The target is a RusA family crossover junction endodeoxyribonuclease from Catenibacterium.

Target sequence: MQFFIKMIPPTITAQEHRIGKYGVYKSPEQKQAYVKLRDAIAPYAPSVPIDHACQLIVKWCFPLNKSHKVDGEYKYTKPDTDNLNKMLKDILEELGFYTNDSRVASEVIEKFWSAVPGIYISLEEL

Starting minibinder sequence: QRRRMTIEELARRLLELLDRLDEAYDAGDTEAADATAEELNEAMVEFMSQRTGYDEEGQELLREVHRRLLRIMAQ

Predicted structure:
Amino acid sequence: MQFFIKMIPPTITAQEHRIGKYGVYKSPEQKQAYVKLRDAIAPYAPSVPIDHACQLIVKWCFPLNKSHKVDGEYKYTKPDTDNLNKMLKDILEELGFYTNDSRVASEVIEKFWSAVPGIYISLEEL
Amino acid sequence: QRRRMTIEELARRLLELLDRLDEAYDAGDTEAADATAEELNEAMVEFMSQRTGYDEEGQELLREVHRRLLRIMAQ
């Protein structure tokens, strides 16, 4: 399956948990970013989760701006690709795209400046 | 044998669909607008499926696509 979420990709991710008085917690901003992305992905959830080896391809497409006017220029600033994909993979598991994110045996992550802002997601059984 | 569209051809298709969406909206034709919006979403998936980074072709067309999309998203 493949789909494209038409939105501005998040700049706040699940990278670090805050350490508070009672242990580790996520900030309200991290929770809001998670919920916004989950709600945008939810309509694409399959009826039966993948329980087999799969490949996940994700393209994080950040909107062009005054400093980055070329479509397809790789973005080499924060957020980090591993932090972006950790949040996404948790969402895909919660929504039932696969039974566990360990099913992702092959993973490709790209992050670039794009004329078409959003998140491209491809998930295929192997 | 069927050939995949180039990035430039895909960018032109995005602009054509954006024009048709505007026309349907101006005419008050909600059924045409909904159908065109679905075609636009499908074209965006195809465009992104073929993208793996920078492509020199179609940059001017893509800047126009970007301006049009930003106006829609700013609403």
């Amino acid at each position: 399956m493949q789909f494209f979420i038409k939105m501005i990709p998040p700049t706040i991710t699940a990278q670090e948990h805050r350490i508070g008085k009672y242990g580790v917690y996520k900030s309200p901003e991290q929770k809001q970013a998670y919920v916004k992305l989950r709600d945008a992905i939810a309509p694409y959830a399959p009826s039966v989760p993948i329980d087999h080896a799969c490949q996940l391809i994700v393209k994080w497409c950040f909107p062009l701006n005054k400093s980055h006017k070329v479509d397809g220029e790789y973005k080499y600033t924060k957020p980090d690709t591993d932090n972006l994909n950790k949040m996404l993979k948790d969402i895909l598991e919660e929504l039932g795209f696969y039974t566990n994110d360990s099913r992702v045996a092959s993973e490709v992550i790209e992050k670039f400046w794009s004329a078409v802002p959003g998140i491209y997601i491809s998930l295929e059984e192997l | 044998q069927r050939r995949r569209m180039t990035i430039e051809e895909l960018a032109r298709r995005l602009l054509e669909l954006l024009d048709r969406l505007d026309e349907a909206y101006d005419a008050g034709d909600t059924e045409a607008a909904d159908a065109t919006a679905e075609e636009l979403n499908e074209a965006m998936v195809e465009f992104m499926s073929q993208r793996t980074g920078y492509d020199e072709e179609g940059q001017e067309l893509l800047r126009e696509v970007h301006r049009r999309l930003l106006r829609i998203m700013a609403q």

All structures and effects on binding described here are computed predictions, not laboratory measurements.

Problem: Each step alters the parent sequence, meaning the best design so far. What happens on changing the starting binder's threonine 52 to isoleucine, in a loop?

Solution: The variant is a poorer predicted binder, and the change is dropped. Thr52 makes a backbone hydrogen bond to the target's Tyr74, whereas the variant cannot be placed reliably on the target. Isoleucine has the same backbone but no hydroxyl, so this loop position may prefer a smaller, more polar side chain.

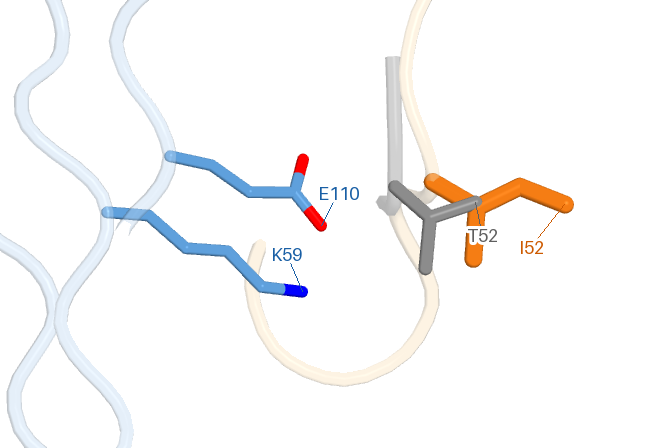
Threonine 52 to isoleucine, with the old side chain in gray, the new one in orange, and the target's Lys59 and Glu110 in blue. These views use one predicted model apiece and draw its polar contacts as dashes; the text counts only contacts that most of the models share.

Problem: In binder helix 2, what follows from changing phenylalanine 47 to isoleucine and methionine 48 to arginine?

Solution: This design is expected to be a much weaker binder, so the parent sequence stays. Phe47 rests against the target's Val116, while Met48 lies among its Phe4, Cys61, Val116 and Tyr120. No dependable bound arrangement emerges for the variant. Burying a charged arginine in that hydrophobic patch is a plausible cause, although the two changes are not separated.

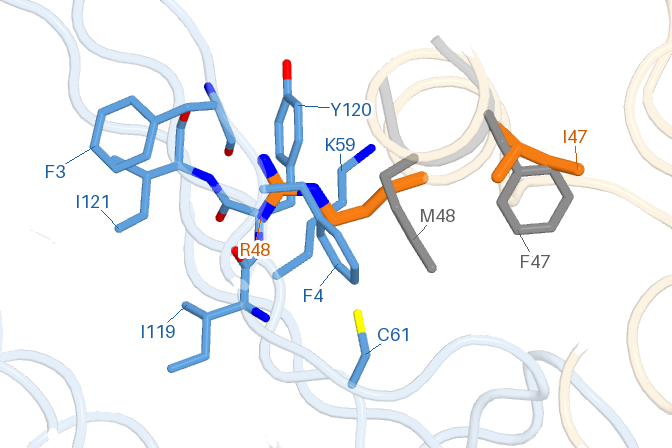
Methionine 48 to arginine and phenylalanine 47 to isoleucine, overlaid on the parent's pose near the target's Phe4, Cys61 and Tyr120.

Problem: How does the binder respond to changing methionine 73 to leucine, near the end of helix 3?

Solution: It becomes a far poorer predicted binder, and Met73 is retained. Methionine touches the target's Met7, but with leucine the binder's placement is uncertain. Both side chains are hydrophobic, which suggests that methionine's reach and flexibility matter here.

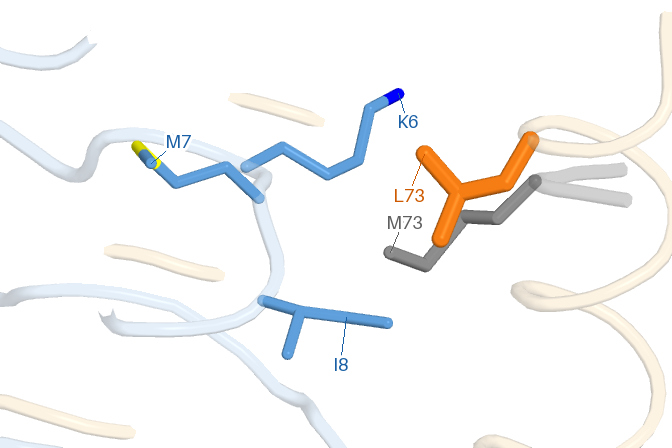
Methionine 73 to leucine, overlaid on the parent's pose beside the target's Lys6, Met7 and Ile8.

Problem: This step changes tyrosine 54 to serine in the binder's loop and leucine 69 to phenylalanine in helix 3. What is the effect?

Solution: Predicted binding is about the same, and neither change is kept. Tyr54 lies against the target's Val70 and shares a backbone hydrogen bond with its Gly72, whereas serine only grazes Gly72. Phe69 meets the target's Val116, as leucine does. Elsewhere, binder Ser49 gains a backbone hydrogen bond to target Lys59, while binder Val45 and Phe47 lose contact with target Phe4 and Val116, respectively. Gains and losses may cancel.

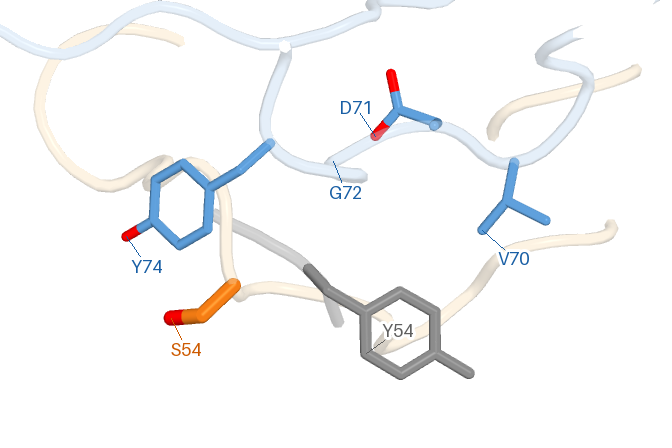
Tyrosine 54 to serine, with the target's Val70, Asp71, Gly72 and Tyr74.

Problem: What comes of changing serine 49 to arginine in binder helix 2 together with arginine 63 to glutamate in helix 3?

Solution: The result is a comparable predicted binder, leaving the parent sequence in place. Arg49 keeps serine's contact with the target's Tyr120 and also reaches its Gln2. Glu63 has no lasting partner, giving up arginine's hydrogen bond to the backbone of target Lys69. Binder Met73 adds contacts with target Lys6 and Ile8, while binder His66 loses its hydrogen bond to target Leu64. The trade appears roughly even.

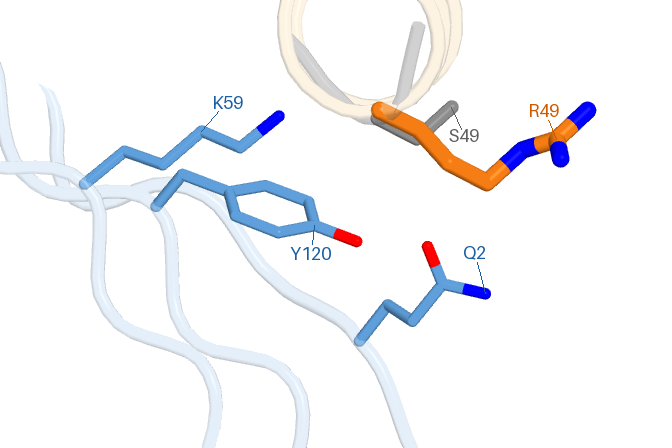
Serine 49 to arginine, with the target's Gln2, Lys59 and Tyr120.

Problem: Suppose the binder changes valine 45 to isoleucine in helix 2 and leucine 62 to lysine in helix 3. How does it fare?

Solution: A weaker binder is expected, and both changes are discarded. Val45 sits on the target's strand residues Gln2, Phe3 and Phe4, and Leu62 against its Asp71 and Ala115. The variant has no trustworthy modelled position. Isoleucine might crowd the strand, or lysine might be costly to bury even beside an aspartate; either or both could be responsible.

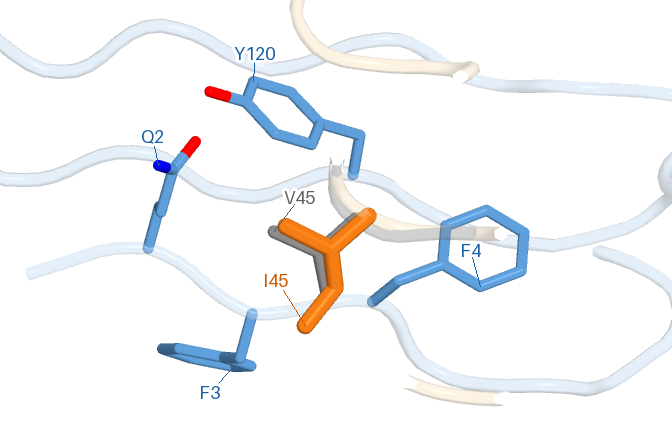
Valine 45 to isoleucine, with the target's Gln2, Phe3, Phe4 and Tyr120.

Problem: What does changing methionine 48 to leucine do in binder helix 2?

Solution: It leaves predicted binding essentially unchanged, and Met48 stays. Leucine preserves the contacts with the target's Phe4, Cys61 and Tyr120 and the backbone hydrogen bond to its Lys59, but no longer reaches its Val116. Binder Met73 also picks up target Ile8. The hydrophobic patch seems to accept more than one nonpolar shape.

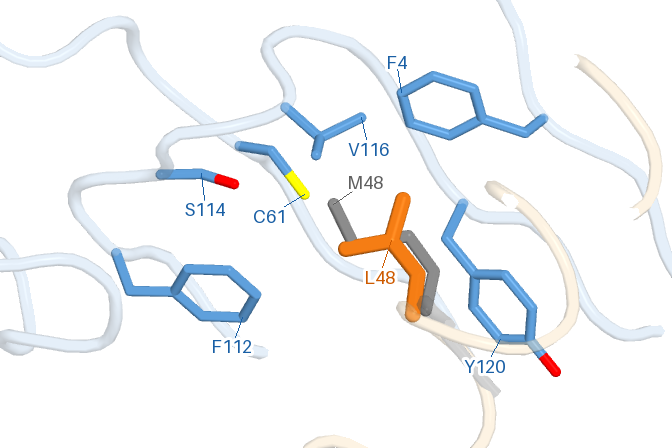
Methionine 48 to leucine, with the target's Phe4, Cys61, Val116 and Tyr120.

Problem: In the binder's loop, what is the outcome of changing tyrosine 54 to leucine?

Solution: The variant is a much poorer predicted binder and is set aside. Tyrosine's contacts with the target's Val70 and Gly72 give way to a complex too uncertain to interpret. Loss of the ring alone is an unlikely explanation, since serine is tolerated in an earlier paired step. A wholly nonpolar side chain may suit this loop badly.

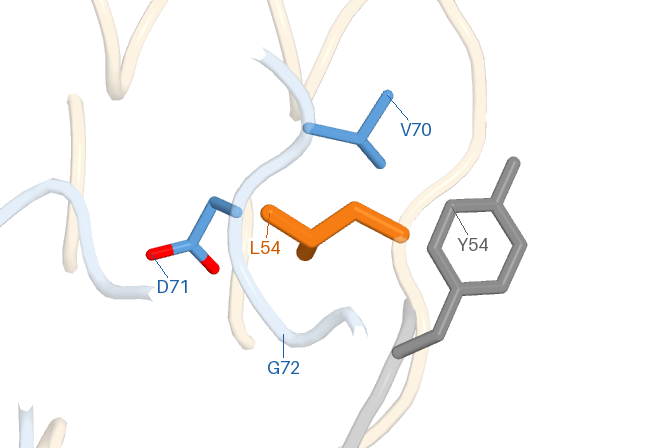
Tyrosine 54 to leucine, overlaid on the parent's pose near the target's Val70, Asp71 and Gly72.

Problem: Binder helix 3 receives two changes, arginine 63 to lysine and leucine 69 to alanine. What results?

Solution: The pair is expected to give a weaker binder, so neither is carried forward. In the parent sequence, Arg63 hydrogen-bonds to the backbone of target Lys69, and Leu69 covers target Val116. The variant's contacts cannot be assigned with confidence. Alanine may leave Val116 poorly covered, though the shorter reach of lysine could also contribute.

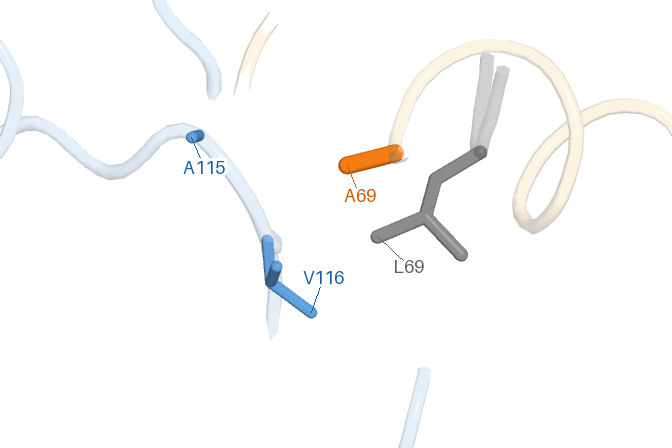
Leucine 69 to alanine, with the target's Ala115 and Val116.

Problem: How does changing leucine 69 to tyrosine, in helix 3, affect the binder?

Solution: It is now a better predicted binder and becomes the parent sequence. Leucine contacts only the target's Val116, while tyrosine spans its Lys6, Val116 and Pro117 and hydrogen-bonds to the Pro117 backbone. Binder His66 also gains contact with Pro117, though it loses its hydrogen bond to target Leu64. Phenylalanine brings no such benefit earlier, which hints at a role for the hydroxyl, but that step includes a second change.

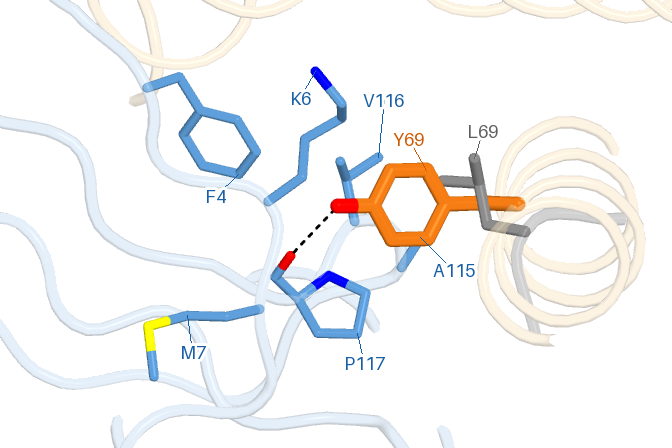
Leucine 69 to tyrosine, with the target's Lys6, Val116 and Pro117.

Problem: With Tyr69 in the binder, what happens on changing tyrosine 54 to lysine in the loop?

Solution: The design is expected to bind about as well as before, and Tyr54 remains. Lysine keeps the contact with the target's Val70 and adds packing and a backbone hydrogen bond with its Gly72, while binder Tyr69 loses its hydrogen bond to target Pro117. Tyrosine, serine and lysine all have polar ends, which may be what distinguishes them from leucine here.

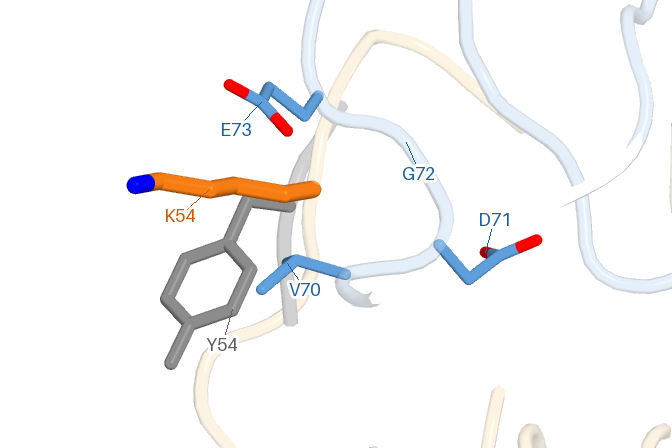
Tyrosine 54 to lysine, with the target's Val70, Asp71, Gly72 and Glu73.

Problem: What follows from changing histidine 66 to alanine in binder helix 3?

Solution: A far weaker binder is expected, and the change is rejected. His66 nestles among the target's Pro63, Leu64, Ala115 and Pro117 and hydrogen-bonds to the Ala115 backbone. Alanine retains only the packing against Ala115. Binder Met44, Val45 and Leu62 also lose contact with target Lys6, Phe4 and Ala115, respectively, suggesting that the polar histidine ring helps seat both helices.

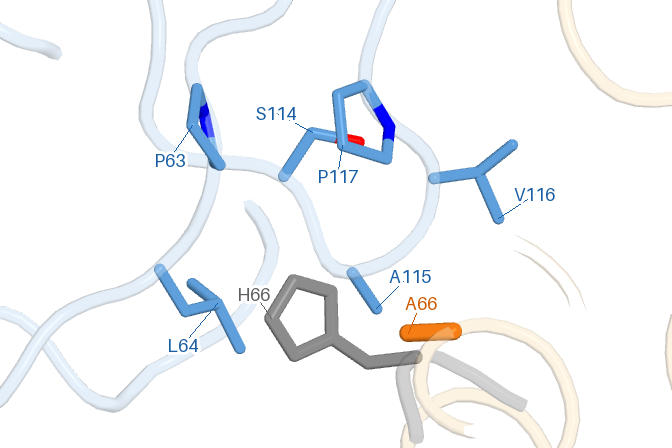
Histidine 66 to alanine, with the target's Pro63, Leu64, Ala115 and Pro117.

Problem: In binder helix 1, what is the effect of changing isoleucine 7 to alanine?

Solution: This variant is a far better predicted binder and takes over as the parent sequence. Neither residue has a steady contact with the target, so direct interactions do not explain the result. Elsewhere, binder Arg51 switches its salt bridge from target Asp71 to Glu110 and loses its backbone hydrogen bond to target Lys59. Binder Arg63 gains packing and a hydrogen bond with target Lys69, while binder Tyr54 leaves target Val70. The smaller side chain may let the helices settle differently.

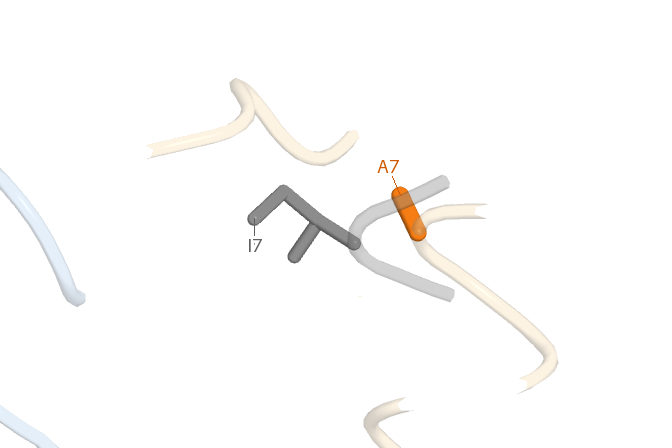
Isoleucine 7 to alanine, with no target residue close enough to be drawn.

Problem: This step changes methionine 44 to isoleucine in binder helix 2 and glycine 53 to glutamate in the loop. How does it turn out?

Solution: The design is expected to be a stronger binder, and both changes enter the parent sequence. Ile44 keeps methionine's contacts with the target's Phe4 and Val116 but not its Lys6, and position 53 has no regular target partner before or after. Binder Phe47 and Met48 lose contact with target Val116 and Phe112, respectively. The contacts do not account for the gain. Both new residues are more conformationally restricted, which might help, but neither can be credited alone.

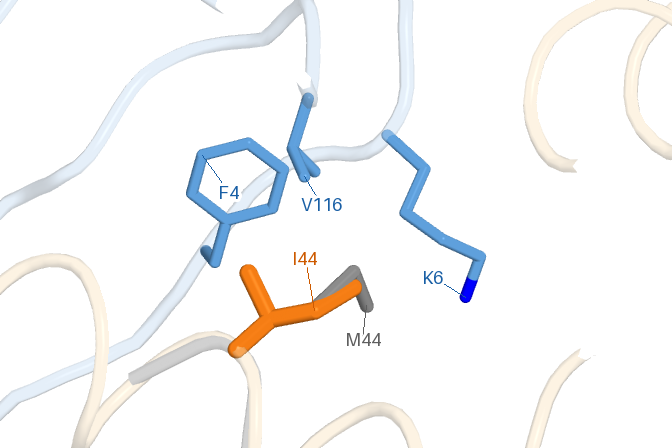
Methionine 44 to isoleucine, with the target's Phe4, Lys6 and Val116.

Problem: What does changing valine 45 to alanine do in binder helix 2?

Solution: It yields a poorer predicted binder, so Val45 is kept. Valine presses against the target's Gln2 and Phe3, whereas alanine only brushes its Gln2, Phe4 and Tyr120. Binder Met48 regains target Phe112, apparently without making up the difference. A lone methyl group is probably too small to fill the space over this strand.

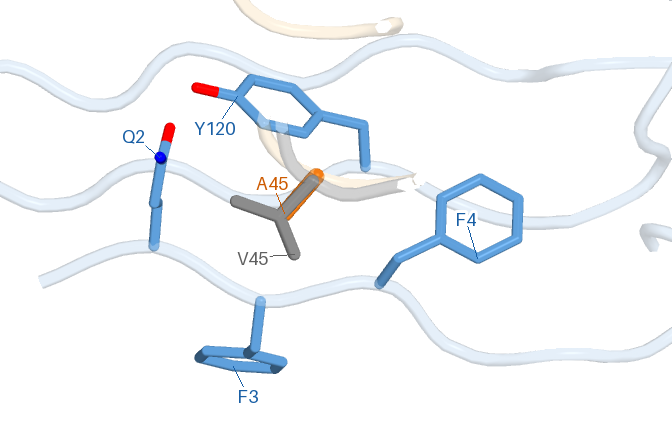
Valine 45 to alanine, with the target's Gln2, Phe3, Phe4 and Tyr120.

Problem: How does the binder fare after changing methionine 48 to valine in helix 2?

Solution: Predicted binding stays about level, and the parent sequence stands. Valine holds on to the target's Phe4, Cys61 and Tyr120 and the backbone hydrogen bond to its Lys59, exchanging packing on Val116 for packing on Lys59. Binder Phe47 now meets target Asp71 and Val116, and binder Ser49 gains a backbone hydrogen bond to Lys59. These neighbours may compensate for the smaller nonpolar side chain.

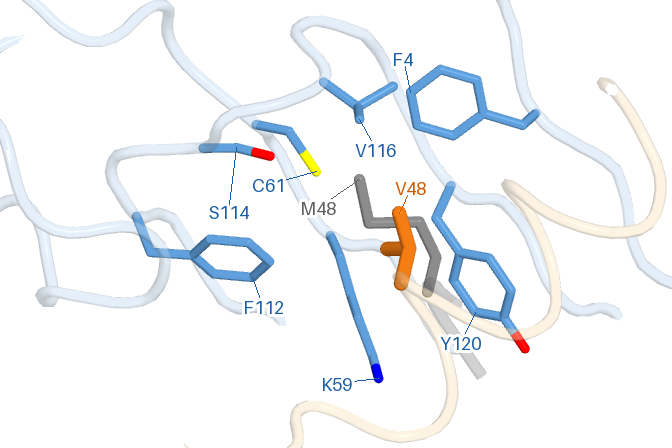
Methionine 48 to valine, with the target's Phe4, Lys59, Cys61 and Tyr120.

The best design overall combines isoleucine 7 to alanine, methionine 44 to isoleucine, glycine 53 to glutamate and leucine 69 to tyrosine. It is a far better predicted binder than the starting design, and its interface is modelled with confidence.

Final sequence: QRRRMTAEELARRLLELLDRLDEAYDAGDTEAADATAEELNEAIVEFMSQRTEYDEEGQELLREVHRRYLRIMAQ

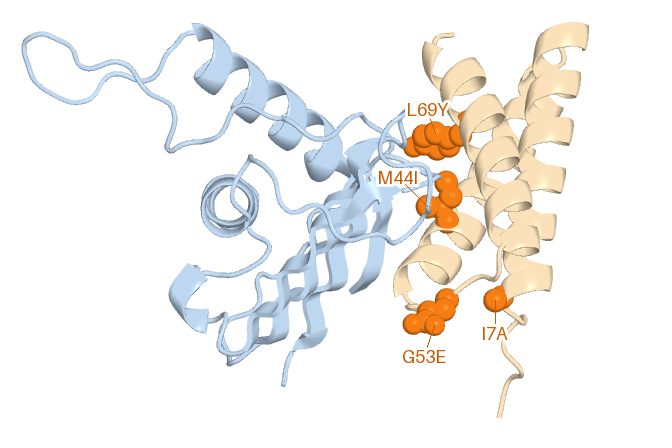
The whole final complex, with the target in pale blue, the binder in pale orange and the side chains that differ from the start as orange spheres.

Against this target, the predictions favor a nonpolar face on binder helix 2 that covers the target's Phe3, Phe4, Cys61, Val116 and Tyr120. Position 48 accepts methionine, leucine or valine, and valine does best of the residues tried at 45. Isoleucine at 44 is favored in combination with glutamate at 53.

On binder helix 3, they favor rings that can both pack and hydrogen-bond to the backbone of the target's loops: His66 beside target Leu64 and Ala115, and Tyr69 beside target Pro117. The flexible binder Met73 extends this surface to target Met7. In the binder's loop, they favor threonine at 52 and a side chain with a polar end at 54, while Arg51 pairs with target Glu110. Away from the interface, alanine at binder position 7 is strongly preferred to isoleucine.

The predictions argue against alanine at binder position 45 or 66, leucine at 54 or 73, and isoleucine at 52. Arginine at 48, lysine at 62 and alanine at 69 also look unfavorable, although each appears only alongside another change.